Fitting a helical minibinder to a bacterial DUF2513 protein

How can a small helical protein cover a surface where aromatic rings, charged side chains and a greasy loop lie close together? Burying nonpolar groups is favorable, but polar groups shut away from water need new partners. This site, on a bacterial DUF2513 domain-containing protein, poses that problem. All structures and binding effects here are computed estimates that only experiments could confirm.

Target: MERDFDLIRAIFKEIEAKPAGVAYTNIRAFEDYDPAAVYAHFDLLIDAGFLKGRVVRVMKGISGIHIDELTWAGYEFLHAAADDSLWRKAKETILKPGVSVTFDLLLEWLKAQLRLPLGLP

Starting binder, 69 residues: QESADEEERERARRALRKAYFRAILAYIARGNLKKALEAYREYQEEFDTKDEPRMVEMMQRVEEAYAAQ

Modelled complex:
Amino acid sequence: MERDFDLIRAIFKEIEAKPAGVAYTNIRAFEDYDPAAVYAHFDLLIDAGFLKGRVVRVMKGISGIHIDELTWAGYEFLHAAADDSLWRKAKETILKPGVSVTFDLLLEWLKAQLRLPLGLP
Amino acid sequence: QESADEEERERARRALRKAYFRAILAYIARGNLKKALEAYREYQEEFDTKDEPRMVEMMQRVEEAYAAQ
């Protein structure tokens, strides 16, 4: 599945904004995207350790979500990716077509641009 | 009723967790490693860190950086 990093950023912002203690259970905020792609990105972010929650799987694929909250890693990413100017720079540099990047590499790059005191894991 | 009170306490606890994450990250971004570590210690008194390995790793590096000052 091709990663859409703008969608990922939008997901983090949406989950961060939800009321604490209230599960996030629908994808209406992302109706401009293909629903199957949205569900797949939620699944990916749960598996990568950025979201605490689960997806609802049925015979035909993923049909729902139940997201509790961002993990620390999710907040770390959102904090680093919140600046629009930096995000645009990331898309123009390390997220260009033909450049393979992991979540960890992207996060490390963003943190380096923000001069956070911690380096690489 | 007790069920509603328990839901309210759990909601407040999750809100507190979010507040700690935001505060710790803000302190780190400003270079105030002492305050980041103080907030992390308070967080550890209230919350288990076993599900947050990246937090533990980051705060370990913050501690090392602070000790080197």

Each trial mutates the template, meaning the best binder so far, and is compared with it. Mutations are always in the binder.

Problem 1. Does p.Phe21Tyr, in helix 1, hurt binding?

Solution. No, it is predicted to be essentially neutral, and the template stays. Either ring lies against target Thr71, Trp72 and Tyr75. The hydroxyl finds no partner, while binder Lys18 loses contact with target Tyr75 and binder Glu52 with target Trp72.

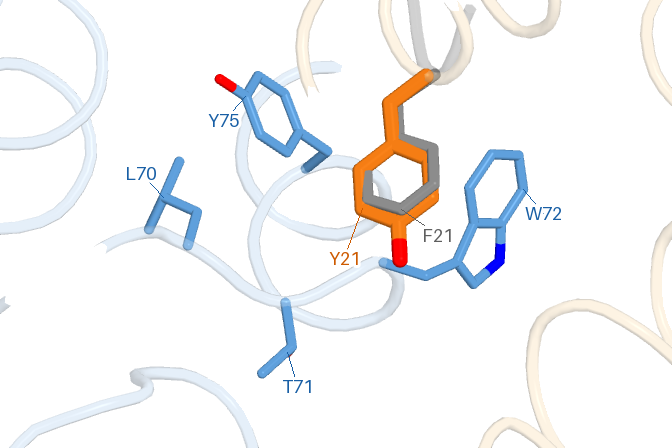
p.Phe21Tyr near target Thr71, Trp72 and Tyr75, with the old side chain gray, the new one orange and target residues blue. Each close-up shows one of several predicted models, with close polar atoms joined by dashes; the text goes by what most predictions agree on, which may be fewer bonds.

Problem 2. Does binding go down after the loop mutation p.Glu52Leu?

Solution. No, predicted binding stays level, and the template is kept. Glutamate touches target Thr71 and Trp72 and hydrogen-bonds to the Trp72 backbone. Leucine only grazes Trp72, so that bond appears dispensable.

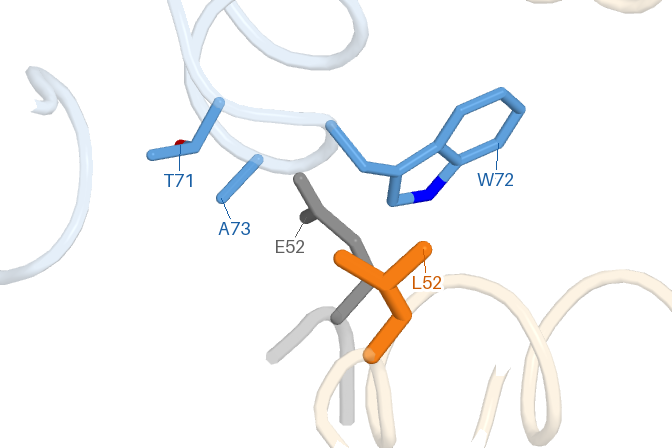
p.Glu52Leu beside target Thr71 and Trp72.

Problem 3. Does p.Arg22Met, in helix 1, damage the interface?

Solution. Yes, predicted binding suffers badly, so Arg22 stays. Arginine forms a salt bridge with target Glu16, which neutral methionine cannot do. The variant has no reliable placement on the target, suggesting that this charge pair anchors the helix.

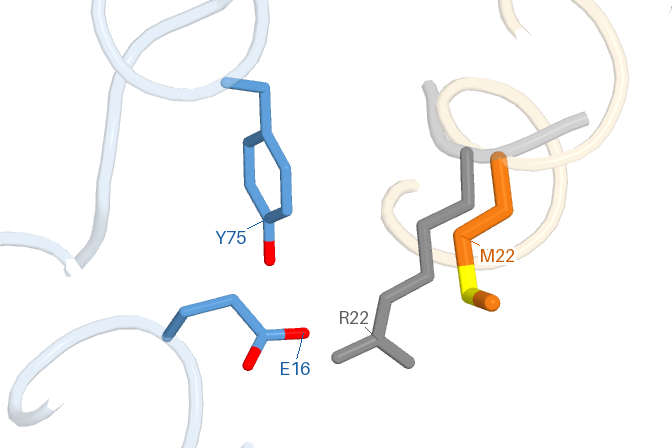
p.Arg22Met, overlaid on the template's pose, near target Glu16 and Tyr75.

Problem 4. Is the p.Ala29Leu variant at least as good as the template?

Solution. No, it is predicted to fall short and is dropped. This helix 1 alanine skims target His79 and Leu116; leucine presses against His79 and Leu114. Binder Lys18 and Met58 lose contacts, and binder Arg61 nears the like-charged target Arg115. The bulk probably displaces the binder.

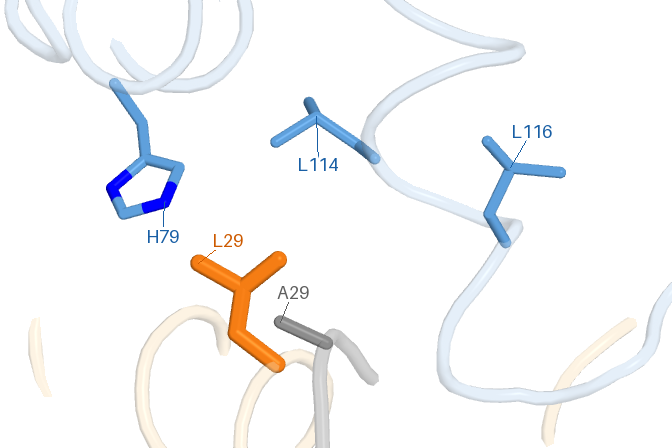
p.Ala29Leu among target His79, Leu114 and Leu116.

Problem 5. How does p.Ile28Ala, in helix 1, compare with the template?

Solution. It is predicted to underperform by a wide margin and is discarded. Isoleucine rests on target Pro117, whereas the variant cannot be placed with confidence. A methyl group is probably too short to reach the proline ring.

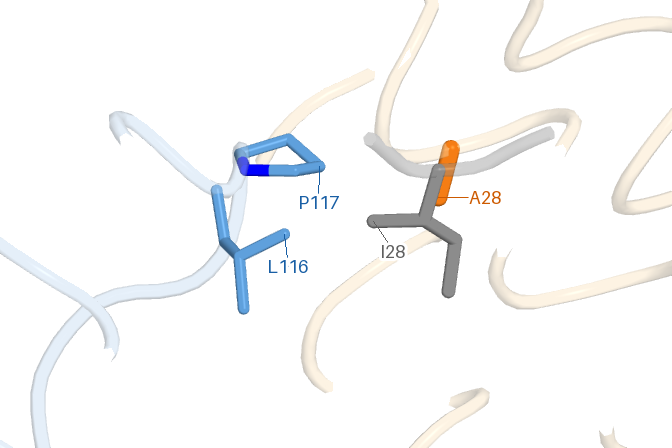
p.Ile28Ala, overlaid on the template's pose, by target Leu116 and Pro117.

Problem 6. Which binds more tightly, the p.Arg54Ser variant or the template?

Solution. Neither; the predictions look equivalent, and Arg54 remains. From helix 3, arginine touches target Ala73 and forms a salt bridge with Asp104. Serine keeps the Ala73 contact and hydrogen-bonds to target Glu76, perhaps compensating for the lost bridge.

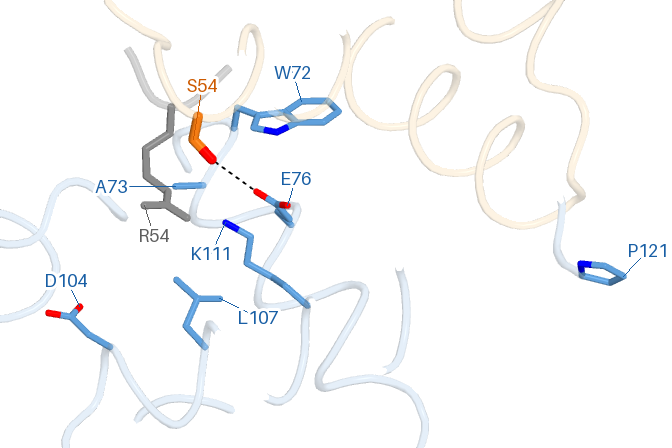
p.Arg54Ser near target Ala73, Glu76 and Asp104.

Problem 7. Does p.Arg14Ser + p.Ile28Lys, both in helix 1, hurt binding?

Solution. Yes, predicted binding suffers severely, and both are dropped. Arg14 only brushes target Ala20, Gly21, Asp68 and Glu69, while Ile28 covers target Pro117. No dependable complex emerges for the variant. Trial 5 makes losing isoleucine a suspect, but neither mutation is isolated.

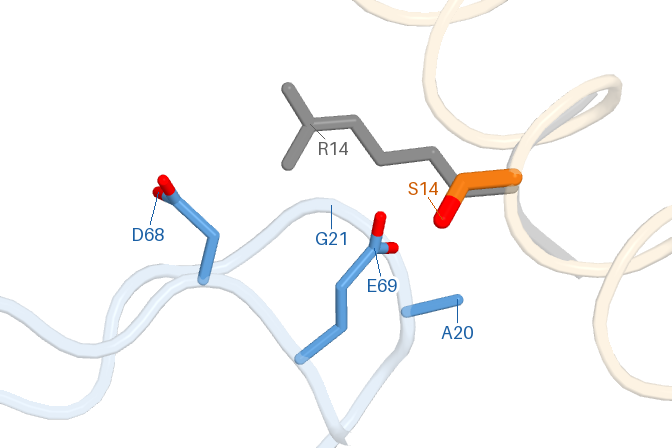
p.Arg14Ser, overlaid on the template's pose, near target Ala20, Gly21, Asp68 and Glu69.

Problem 8. Does binding go down after p.Arg17Asn, in helix 1?

Solution. Yes, predicted binding falls steeply, so Arg17 stays. Here arginine pairs with target Glu69; with asparagine, the binder's position becomes uncertain. The short, neutral amide probably cannot replace arginine's reach to this polar edge.

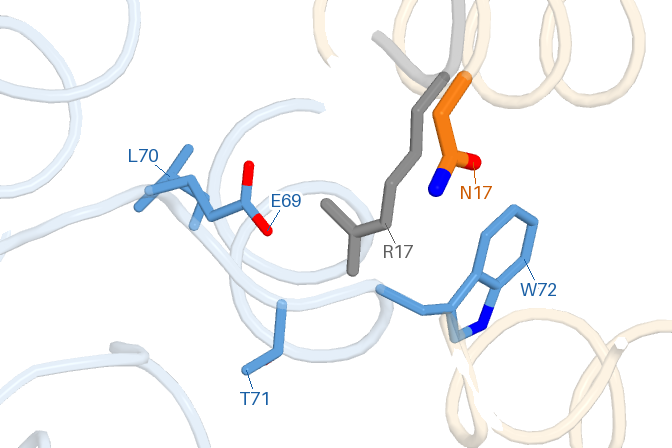
p.Arg17Asn, overlaid on the template's pose, beside target Glu69 and Leu70.

Problem 9. Does p.Leu25Ser + p.Met55Leu damage the interface?

Solution. Yes, the predicted damage is large, and the template stands. Leu25 in helix 1 nestles among target Trp72, Tyr75, Glu76 and His79, and Met55 in helix 3 also meets Trp72. The variant finds no convincing fit. Small, polar serine plausibly leaves a cavity, though either mutation could contribute.

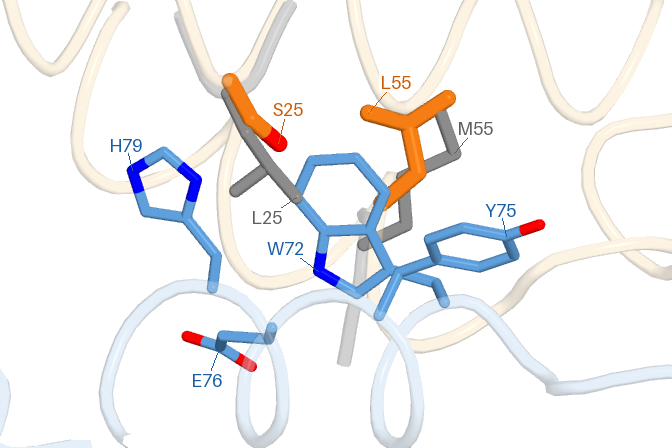
p.Leu25Ser + p.Met55Leu, overlaid on the template's pose, around target Trp72, Tyr75, Glu76 and His79.

Problem 10. Is the p.Arg14Ala variant at least as good as the template?

Solution. Yes, it is predicted to surpass it and becomes the template. Arginine's glancing contacts give way to a snug one between alanine and target Ala20. A small, helix-favoring residue may suit this spot better than a long, flexible one with no firm partner.

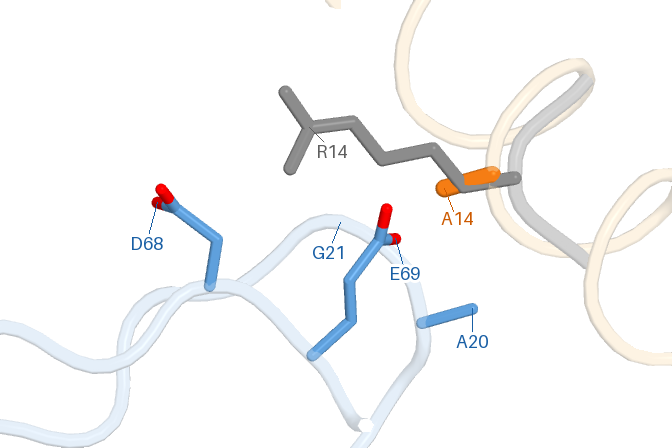
p.Arg14Ala near target Ala20, Gly21, Asp68 and Glu69.

Problem 11. How does p.Ala65Glu, in helix 3, compare with the template?

Solution. It is predicted to match it and is not adopted. Alanine grazes target Leu118; glutamate lies along Leu118 and Gly119 but finds no charged partner, which may be why it adds little.

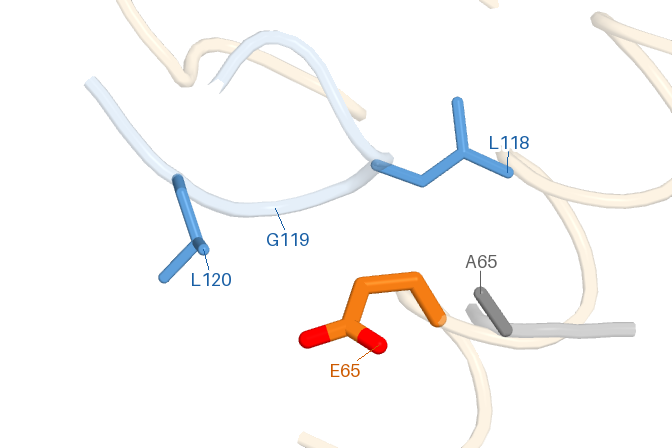
p.Ala65Glu by target Leu118 and Gly119.

Problem 12. With Ala14 in place, which binds more tightly, the p.Phe21Tyr variant or the template?

Solution. Again they look equivalent in prediction, and Phe21 stays. Tyrosine holds target Trp72 and Tyr75 but leaves Thr71. Binder Arg17 also loses its bridge to target Glu69, so that bridge alone seems not to explain trial 8.

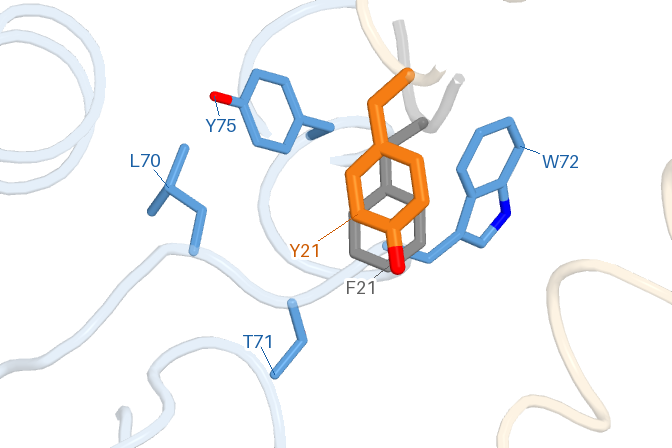
p.Phe21Tyr with target Thr71, Trp72 and Tyr75.

Problem 13. Does p.Ala65Val hurt binding?

Solution. No, its predicted effect is essentially neutral, and the template is unchanged. Valine trades alanine's faint touch on target Leu118 for contact with Leu120. This peripheral position seems to accept charged and greasy residues alike.

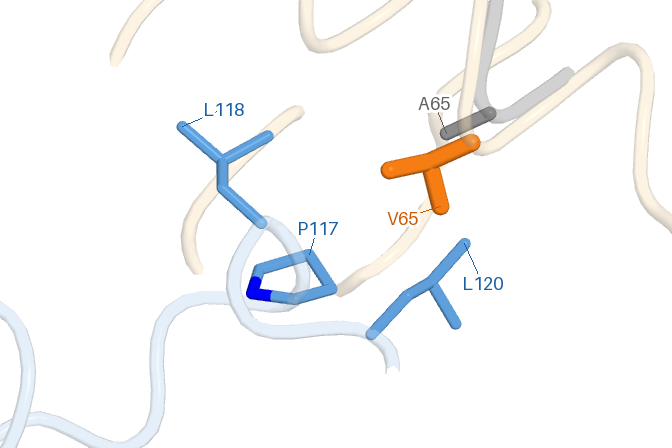
p.Ala65Val near target Leu118 and Leu120.

Problem 14. Does binding go down after p.Met58Tyr + p.Ala65Glu, both in helix 3?

Solution. No, predicted binding goes up, and both are carried forward. Tyrosine keeps methionine's contacts with target Trp72 and Glu76 and also reaches Lys111, while Glu65 makes no lasting contact. Because p.Ala65Glu alone is neutral on the same template, the broad aromatic ring probably supplies the gain.

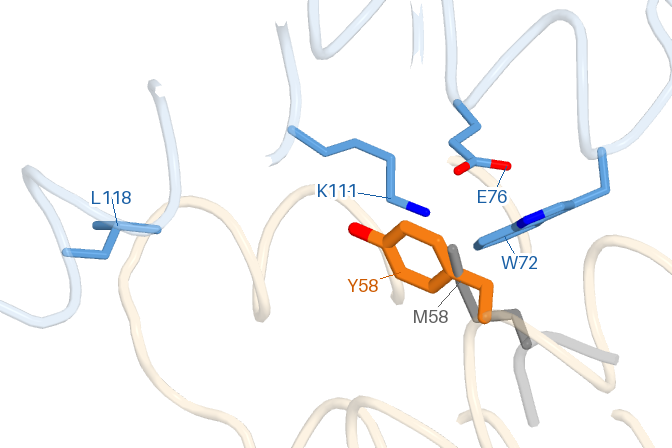
p.Met58Tyr among target Trp72, Glu76 and Lys111.

Problem 15. Does p.Ala29Gly damage the interface?

Solution. No, it is predicted to benefit binding, and it joins the template. Ala29 has no steady contact at this stage; glycine lightly touches target His79 and Leu116, and the backbone of binder Leu25 gains a hydrogen bond to His79. Although glycine usually destabilizes helices, here it may allow a closer approach, consistent with leucine's result in trial 4.

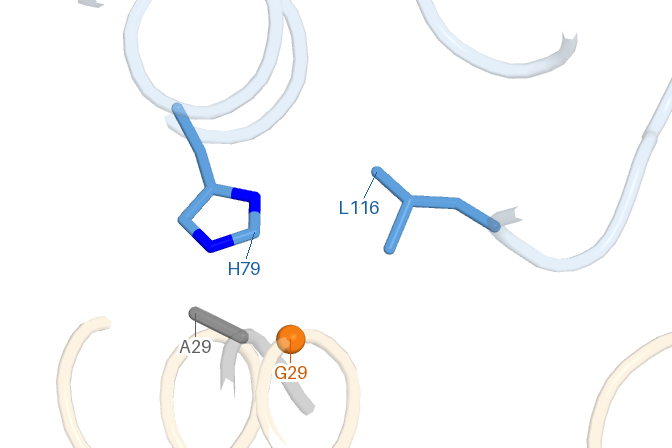
p.Ala29Gly beside target His79 and Leu116.

Problem 16. Is the p.Arg54Met variant at least as good as the template?

Solution. No, it falls short in prediction, so Arg54 stays. Arginine now bridges target Glu76 and Asp104. Methionine keeps only the Ala73 contact, and binder Tyr58 loses target Lys111. Given serine's tolerance on an earlier template, this acidic patch seems to want a hydrogen-bond donor, charged or not.

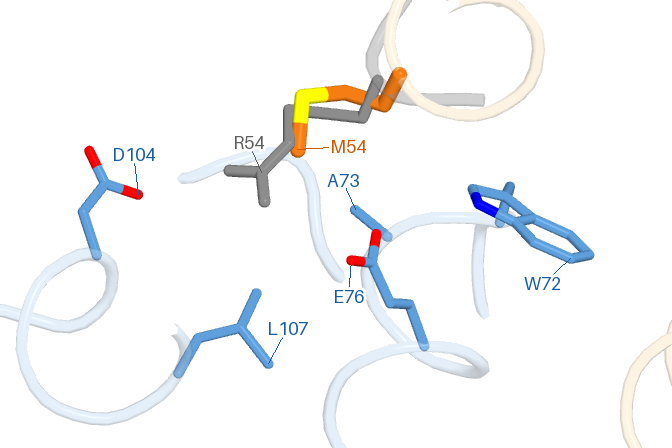
p.Arg54Met near target Ala73, Glu76 and Asp104.

Problem 17. How does p.Gly29Ser + p.Arg54Glu compare with the template?

Solution. It is predicted to underperform greatly, and neither is kept. Ser29 gains a hydrogen bond to target His79, but Glu54 loses arginine's salt bridges and only skims target Trp72 and Ala73. Binder Arg17 and Ile24 lose contacts too. Repulsion from the acidic patch is plausible, though the added bulk at position 29 may share the blame.

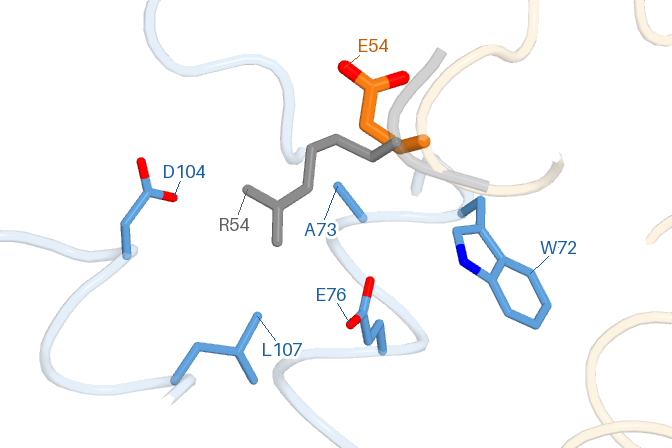
p.Arg54Glu near target Trp72, Ala73, Glu76 and Asp104.

Problem 18. Which binds more tightly, the p.Ile28Lys + p.Gly29Ala variant or the template?

Solution. The template does, by prediction, and it stays. Lysine gives up isoleucine's contact with target Pro117 and approaches the like-charged Arg115. Ala29 only brushes target His79, whose hydrogen bond to binder Leu25 disappears. Binder Arg61 gains a salt bridge with target Glu108, evidently not enough. Either mutation could account for the decline.

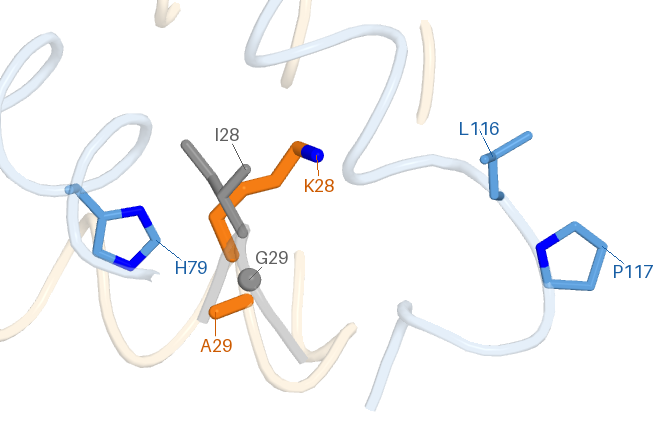
p.Ile28Lys + p.Gly29Ala by target His79, Leu116 and Pro117.

Problem 19. Does p.Arg17Ile + p.Tyr58Phe hurt binding?

Solution. Yes, predicted binding suffers heavily, and both are dropped. In this template Arg17 hydrogen-bonds to the backbone of target Leu70, despite the like-charged target Lys52 nearby. Tyr58 contacts target Trp72, Glu76, Lys111 and Pro117. The variant cannot be reliably positioned. Isoleucine's side chain cannot hydrogen-bond, and trial 8 also implicates position 17, but the lost tyrosine hydroxyl may matter too.

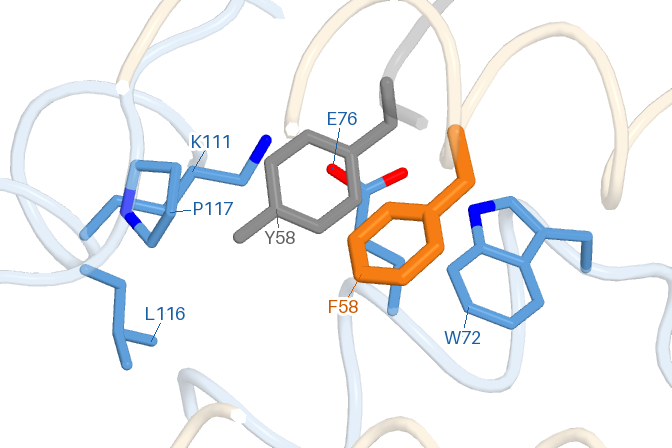
p.Tyr58Phe, overlaid on the template's pose, among target Trp72, Glu76, Lys111 and Pro117.

The best design overall carries p.Arg14Ala + p.Ala29Gly + p.Met58Tyr + p.Ala65Glu. It is predicted to bind far better than the starting binder, through a confidently modelled interface.

Final binder: QESADEEERERARAALRKAYFRAILAYIGRGNLKKALEAYREYQEEFDTKDEPRMVEYMQRVEEEYAAQ

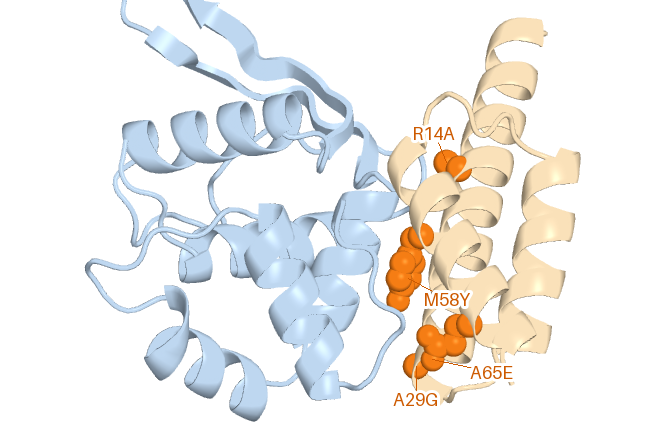
The final complex, with the target pale blue, the binder pale orange and side chains that differ from the start as orange spheres.

The predictions favor a nonpolar core around target Trp72 and Tyr75, built from an aromatic residue at binder position 21 together with Ile24, Leu25 and Met55. They also favor Ile28 against target Pro117, and Tyr58 reaching from target Trp72 to Lys111. Around that core, they favor Arg22 opposite target Glu16, Arg17 near target Glu69 and Leu70, and a hydrogen-bond donor at position 54, such as arginine, facing target Glu76 and Asp104.

Where the binder passes close to the target, small residues do best: alanine at 14 and glycine at 29. Positions 52 and 65 tolerate the changes tried. The models argue against bulk at 29, a shortened side chain at 28, replacing Arg17 or Arg22, and methionine at 54. Serine at 25, lysine at 28 and glutamate at 54 also look unwise, although each is tested only alongside another mutation.